# Reading a nanobody interface on a DUF771 protein

The starting design is a 115-residue nanobody modelled against a DUF771 domain-containing protein from Ligilactobacillus. All structures and binding effects here are computational predictions, with no experimental measurements behind them.

Target sequence: MEALQVNINHNYLNDVINQIFKTSLEGVTWDINEFRKHCCSNKSAEWVRRYVILPFANEIDFDKGGWCLNPHGGKGKKQMIFAKSACEWMEENKRRIDWKGRV

Starting nanobody: QVQLQESGGGLVQAGGSLRLSCAASGSVTNIEYSTWYRQAPGKQREWVATMKSSGDTIYASSVEGRFTLSRDNAKNTVYLQMNSLKPEDTAVYYCNLFYDDRDYWGQGTQVTVSS

The two are predicted to dock like this:
């Protein structure tokens, strides 16, 4: 009796998984609570503002082509995070973030 | 319209101190955020410290305890006092001010710490 062998290329599987995650985030917007959970290891909202949003506000500002609307906040300004772009930026820039920073 | 003049950089031996200044010209009132960045050769720009309009300060962990932000509102000037300097602090230091929903940048000032 002959048995069929099925070999799965782990690099191909990882590529497929990554494509599925990218597609699932298209059009998704987050508040800071969703962002911290998905991209920041559940660091507190205050930590995320201090060590991600504020330090990088200039480059992540939606009005400058980034992924965060109103990164400085302010009265009457809704802060919104575009999930796909935010996750991509976090992966590309994780070594620039001061993960040891304290609140 | 707003222009920033950075000064105070230079060459210093390890363990030494420098004071960087970032003076804003023009009709500037109530700067919302004052931020220092640095960029060493071949590296991406790195956040160093931020002061909010309230006076609250936040520091990168690599400089906390050694660097101190302060300001003189009458002169529209922000200072970065850098103590206990290390060769790893060698970089071009940039001042950024967030005012009236706009970012303003200085030209950068070189800090070199010899071992």
């Amino acid at each position: 009796m002959e048995a069929l062998q099925v070999n799965i290329n782990h690099n191909y599987l990882n590529d497929v998984i990554n494509q599925i995650f990218k597609t699932s985030l298209e059009g998704v917007t987050w508040d800071i609570n969703e962002f911290r959970k998905h991209c920041c290891s559940n660091k507190s909202a205050e930590w995320v503002r201090r060590y991600v949003i504020l330090p990088f506000a200039n480059e992540i500002d939606f009005d400058k082509g980034g992924w965060c609307l109103n990164p400085h906040g302010g009265k009457g300004k809704k802060q919104m995070i575009f999930a796909k772009s935010a996750c991509e930026w976090m992966e590309e820039n994780k070594r620039r973030i001061d993960w040891k920073g304290r609140v | 319209q707003v222009q920033l003049q950075e000064s105070g950089g230079g060459l210093v031996q390890a363990g030494g101190s420098l004071r960087l200044s970032c003076a804003a010209s023009g009709s500037v009132t109530n700067i919302e955020y004052s931020t220092w960045y640095r960029q060493a050769p071949g590296k991406q720009r790195e956040w160093v410290a931020t002061m909010k309009s309230s006076g609250d300060t936040i520091y990168a962990s690599s400089v906390e305890g050694r660097f101190t932000l302060s300001r003189d509102n009458a002169k529209n000037t922000v200072y970065l006092q850098m103590n206990s300097l290390k060769p790893e602090d060698t970089a071009v230091y940039y001042c950024n001010l967030f005012y009236d929903d706009r970012d303003y940048w200085g030209q950068g000032t070189q800090v070199t710490v010899s071992s």

Residues are numbered sequentially along each chain, without an antibody numbering scheme.

The binder's framework supplies much of the contact. Y37 and W47 meet target P55, Q44 and R45 meet target R96, S61 hydrogen-bonds to target D98, and W105 rests on target N58. CDR1 and CDR2 cover target R50, Y51, L54 and H72, while CDR3 also touches H72 and pairs with target K64 and K77.

Each trial makes one swap in the parent, the best design so far.

## Trial 1: Y59M

Problem: Binder Y59, in CDR2, only grazes target Y51 and D98. Categorise the predicted effect of Y59M: affinity-enhancing, affinity-reducing or affinity-neutral.

Solution: Affinity-enhancing in the model, so M59 is carried forward. Methionine grazes the same residues, and binder T50 loses its contact with target L54. These contacts do not explain the gain.

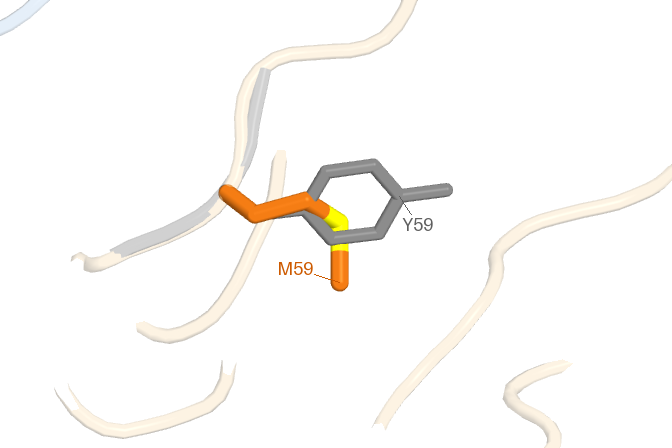
Y59M has no target residue near enough to draw; close-ups show the old side chain in gray, the new in orange and target residues in blue. These views use one predicted model apiece and draw its polar contacts as dashes; the text follows the consensus of the predictions, so the two can differ.

## Trial 2: Y33F

Problem: In the parent, CDR1's Y33 lies against target L54 and H72 and hydrogen-bonds to the H72 backbone. Is the Y33F variant predicted to be a stronger binder?

Solution: No, it is predicted to be far weaker, with no reliable pose. Phenylalanine keeps the ring but lacks the hydroxyl, which suggests that this polar tip matters.

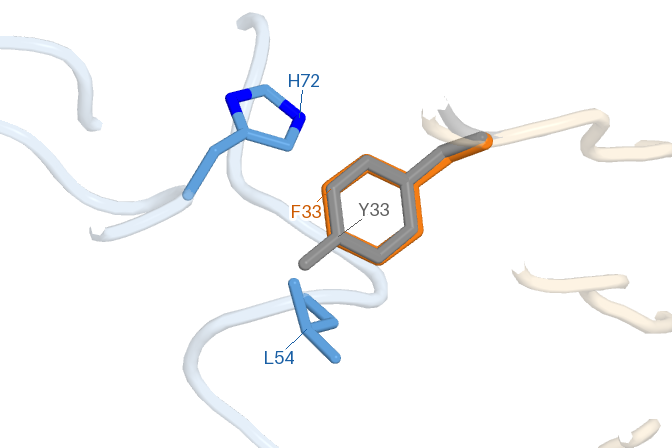
Y33F overlaid on the parent's pose, beside target L54 and H72.

## Trial 3: Y33T

Problem: Threonine offers a hydroxyl on a short, branched side chain where Y33 meets target L54 and H72. Does Y33T make the modelled binder stickier?

Solution: No, far less sticky in the prediction, which cannot place it with confidence. Threonine is probably too short to reproduce either the packing or the hydrogen bond.

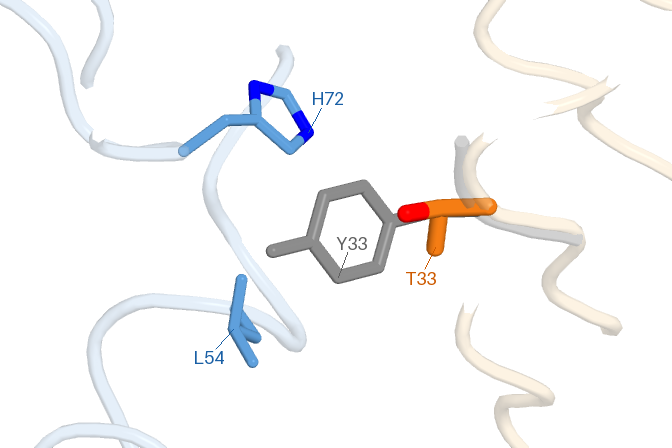
Y33T overlaid on the parent's pose, with target L54 and H72.

## Trial 4: D103H

Problem: Binder D103, in CDR3, forms a salt bridge with target K64. Does D103H make the predicted association less stable?

Solution: Yes, much less stable in the model, and no dependable pose emerges. Histidine gives up the negative charge, apparently without supplying anything to compensate.

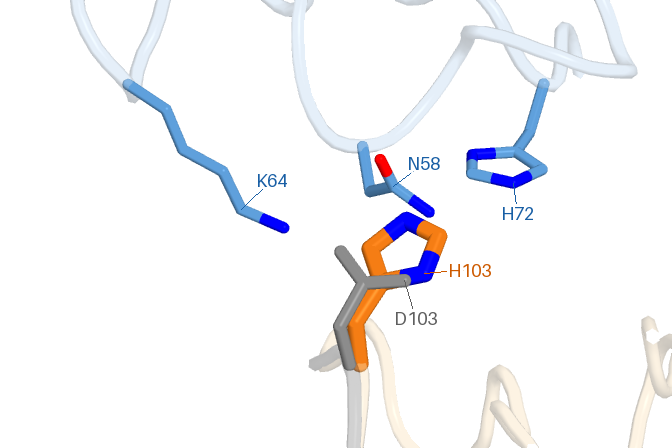
D103H overlaid on the parent's pose, near target N58, K64 and H72.

## Trial 5: Y33N

Problem: Asparagine puts a small amide in place of the Y33 ring that touches target L54 and H72. Does Y33N weaken or strengthen predicted binding?

Solution: It greatly weakens predicted binding and leaves the pose uncertain. Taken together, the swaps at 33 suggest a need for both the ring and a hydroxyl at its far end.

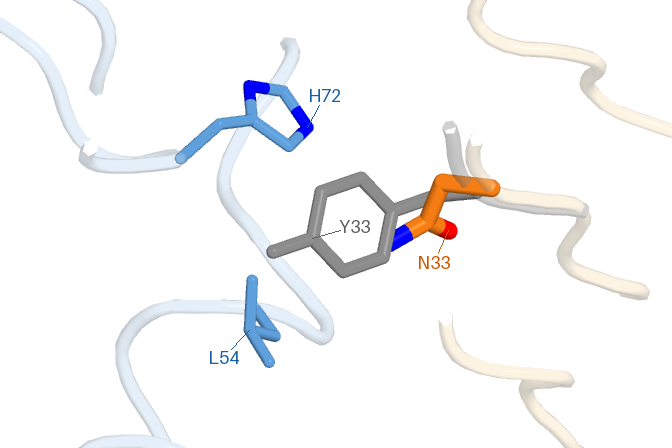
Y33N overlaid on the parent's pose, next to target L54 and H72.

## Trial 6: D103Y

Problem: Tyrosine replaces binder D103, the salt-bridge partner of target K64. Is D103Y predicted to enhance affinity, reduce it or leave it unchanged?

Solution: It enhances predicted affinity and becomes the parent. Y103 packs against target A57, N58, D61, K64 and H72, and hydrogen-bonds to D61 and the A57 backbone. This broad contact likely outweighs the lost salt bridge. Elsewhere, binder R45 pairs with target E59 but nears the like-charged target R96, and binder I58 slips off target Y51.

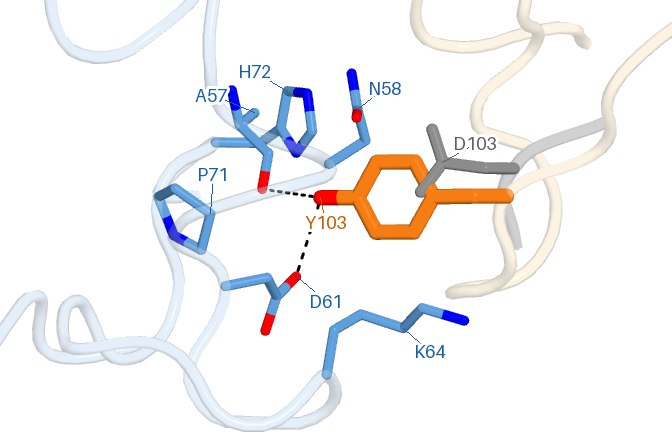
D103Y among target A57, N58, D61, K64, P71 and H72.

## Trial 7: Y103K

Problem: Binder Y103 now fills the site around target A57, D61 and K64. Is the Y103K variant expected to bind more strongly?

Solution: No, the prediction is far weaker binding, without a trustworthy pose. Lysine could in principle pair with D61, but it lacks a flat packing face and may be repelled by K64.

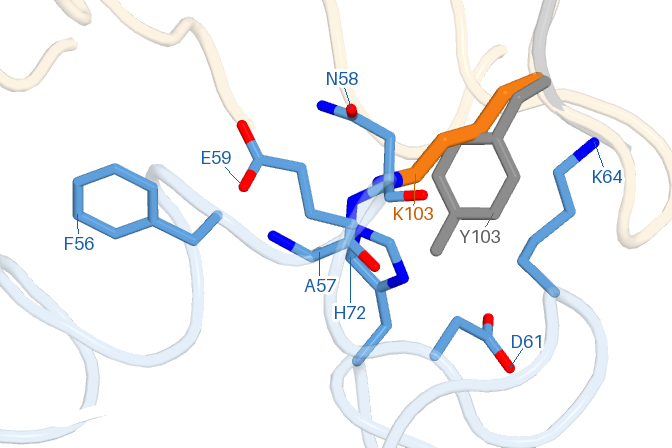
Y103K overlaid on the parent's pose, near target F56, A57, N58, E59, D61, K64 and H72.

## Trial 8: I58W

Problem: Binder I58, in CDR2, touches only target R50 in this parent. Does I58W make the binder stickier in the model?

Solution: Yes, it is predicted to be stickier, and W58 is kept. Tryptophan spreads across target R50, Y51 and L54 and hydrogen-bonds to the R50 backbone. Its broad ring and NH group plausibly suit this helix surface better than a small aliphatic group. Binder R45 also moves away from both its E59 pairing and the like charge of target R96.

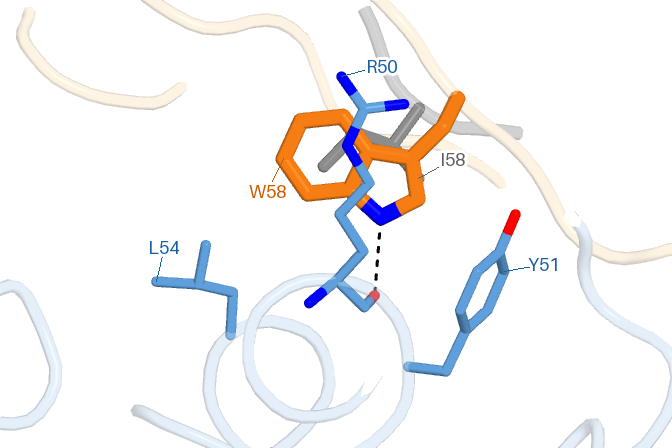
I58W beside target R50, Y51 and L54.

## Trial 9: Y103L

Problem: Binder Y103 combines packing with hydrogen bonds to target A57 and D61. Does Y103L destabilise the modelled association?

Solution: Yes, predicted stability falls sharply, and the model settles on no convincing pose. Leucine's side chain cannot hydrogen-bond, so hydrophobic bulk alone seems inadequate for this largely polar site.

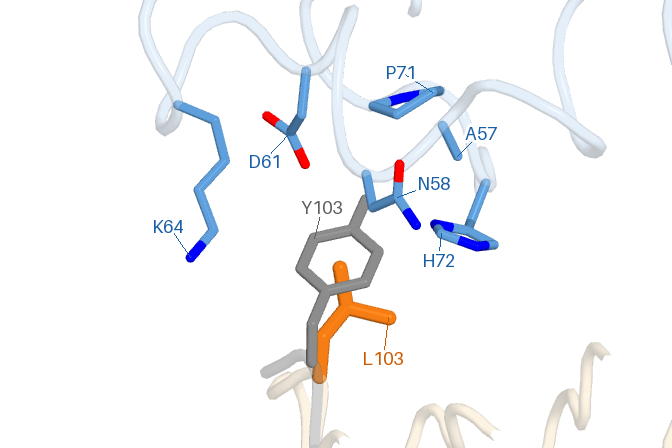
Y103L overlaid on the parent's pose, among target A57, N58, D61, K64, P71 and H72.

## Trial 10: N96V

Problem: Binder N96, at the base of CDR3, just brushes target N58. Does N96V weaken or strengthen computed binding?

Solution: It weakens computed binding by a large margin. Valine brushes N58 too, so the contacts offer no explanation. Asparagine might help shape the loop.

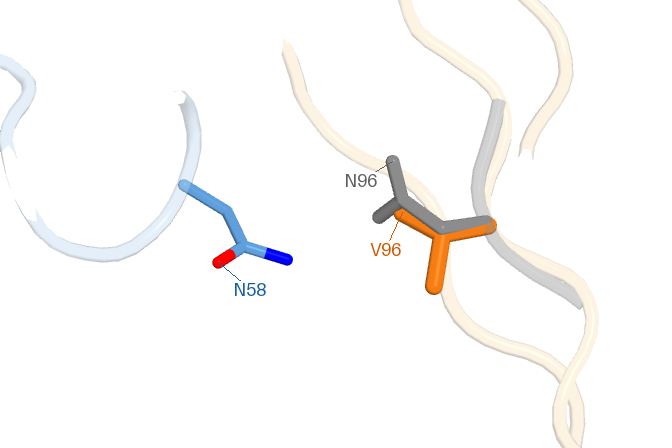
N96V near target N58.

## Trial 11: Y103W

Problem: Tryptophan brings a larger ring to the site where binder Y103 bonds with target A57 and D61. How would you categorise the predicted effect of Y103W on affinity?

Solution: Strongly affinity-reducing in the model. The binder adopts another pose, with W103 against target R96 and D98 and hydrogen-bonded to the R96 backbone. The original site probably cannot accommodate the larger ring with its differently placed donor.

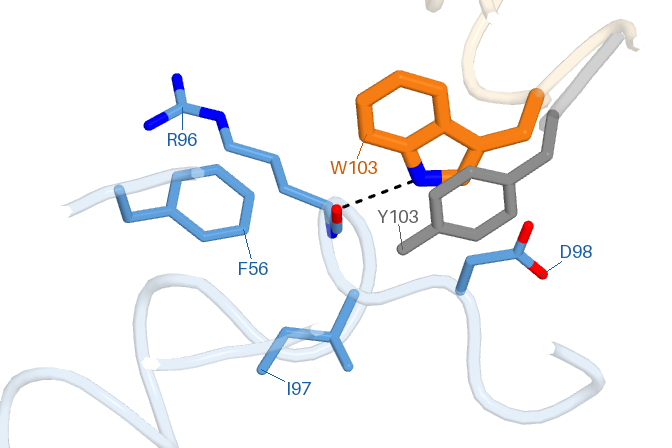
Y103W with the two designs superimposed, showing target F56, R96, I97 and D98.

## Trial 12: F98L

Problem: Binder F98, in CDR3, rests against target H72. Is F98L predicted to give a stronger binder?

Solution: No, a far weaker one is predicted, and its placement is unreliable. Leucine remains hydrophobic, but the histidine ring may need a flat aromatic partner.

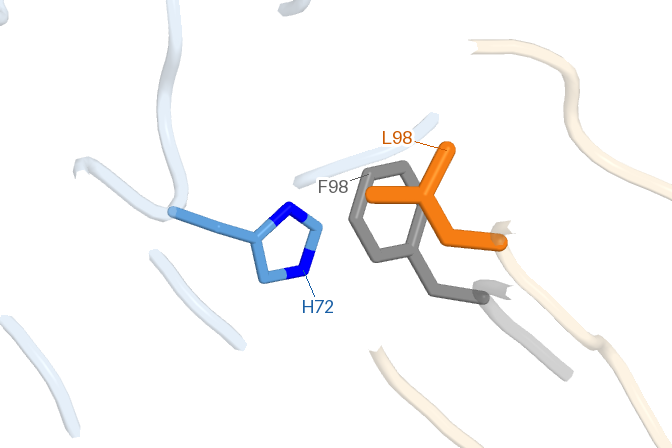
F98L beside target H72.

## Trial 13: F98Y

Problem: Tyrosine adds a hydroxyl to the F98 ring that contacts target H72. Does F98Y make the predicted interface stickier?

Solution: No, it is about equally sticky in the model, and the parent keeps F98. Y98 preserves the H72 contact without adding a hydrogen bond to the target, consistent with the ring doing the work.

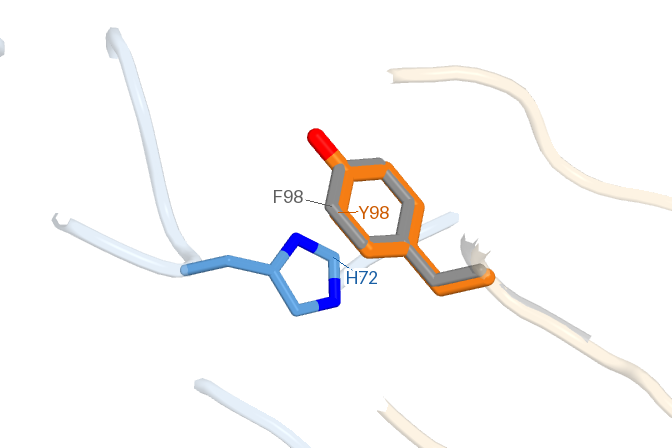
F98Y beside target H72.

## Trial 14: M59Y

Problem: Binder M59 makes only glancing contact with target Y51 and D98. Does restoring tyrosine with M59Y make the computed association less stable?

Solution: Yes, it is predicted to be less stable, so M59 stays. Tyrosine makes the same faint contacts. The result agrees with trial 1, though the cause remains unclear.

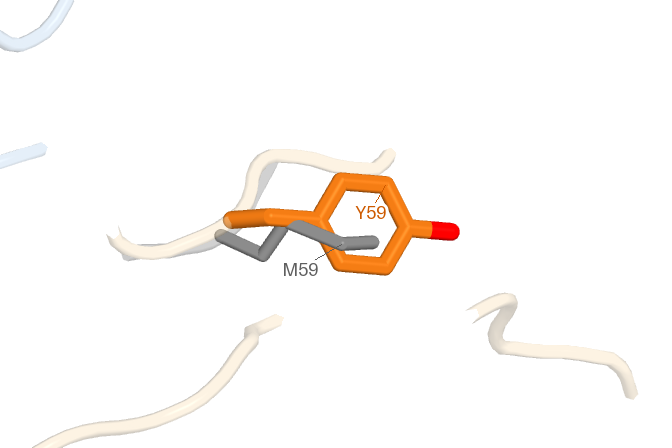
M59Y, with no target residue close enough to draw.

## Trial 15: D101Y

Problem: Binder D101, in CDR3, forms a salt bridge with target K77. Does D101Y weaken or strengthen modelled binding?

Solution: It weakens modelled binding severely. The pose changes, with Y101 hydrogen-bonding to target E46 and lying against target R50 and L54. The charge pair probably helps hold the parent's orientation, and the aspartate-to-tyrosine gain at 103 does not transfer here.

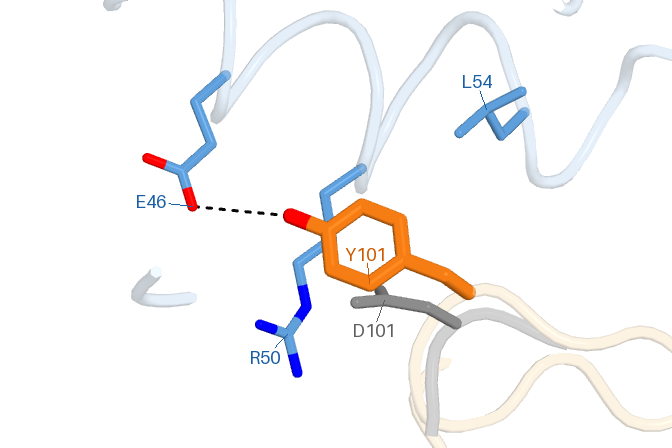
D101Y with the two designs superimposed, showing target E46, R50 and L54.

## Trial 16: M59N

Problem: Asparagine is smaller and more polar than binder M59, which skims target Y51 and D98. Categorise M59N by its predicted effect on affinity.

Solution: Affinity-neutral in the prediction, and the parent stands. N59 skims the same residues, while binder R45 loses its backbone hydrogen bond to target R96. The earlier gain at 59 may therefore owe more to removing tyrosine than to adding methionine.

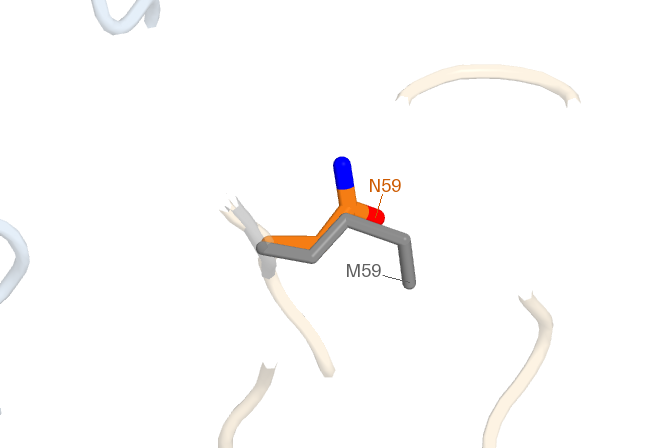
M59N, with no target residue within drawing range.

## The resulting design

The best design is I58W+Y59M+D103Y, reached in trial 8. It is predicted to bind far better than the start, with a confidently modelled interface.

Final nanobody: QVQLQESGGGLVQAGGSLRLSCAASGSVTNIEYSTWYRQAPGKQREWVATMKSSGDTWMASSVEGRFTLSRDNAKNTVYLQMNSLKPEDTAVYYCNLFYDDRYYWGQGTQVTVSS

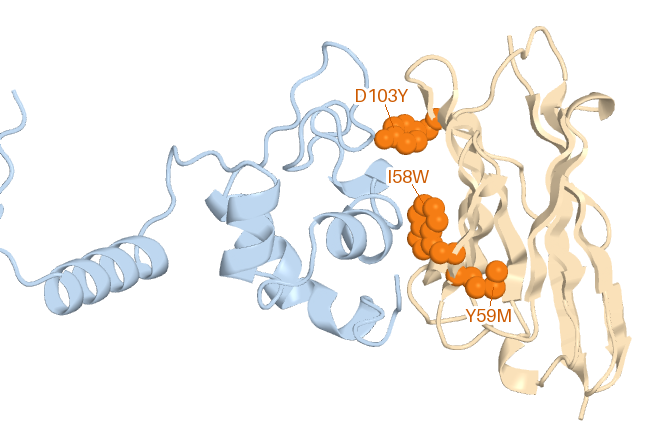
The whole final complex, with the target in pale blue, the binder in pale orange and the side chains that differ from the start as orange spheres.

## What this target wants

The predictions favor aromatic side chains matched to their sites. Binder position 33 prefers tyrosine against target L54 and H72, position 98 accepts phenylalanine or tyrosine against H72, and position 58 benefits from tryptophan across target R50, Y51 and L54. At 103, tyrosine is the best residue tried, combining packing with hydrogen bonds to target A57 and D61.

They also favor keeping binder D101 opposite target K77, and binder N96 despite its slight contact. Position 59 accepts methionine or asparagine. The framework contacts from Y37, Q44, R45, W47, S61 and W105 are present in both the starting and final designs, but no swap tests them.

The models argue against phenylalanine or small polar residues at 33, tyrosine at 59 or 101, valine at 96, leucine at 98, and histidine, lysine, leucine or tryptophan at 103.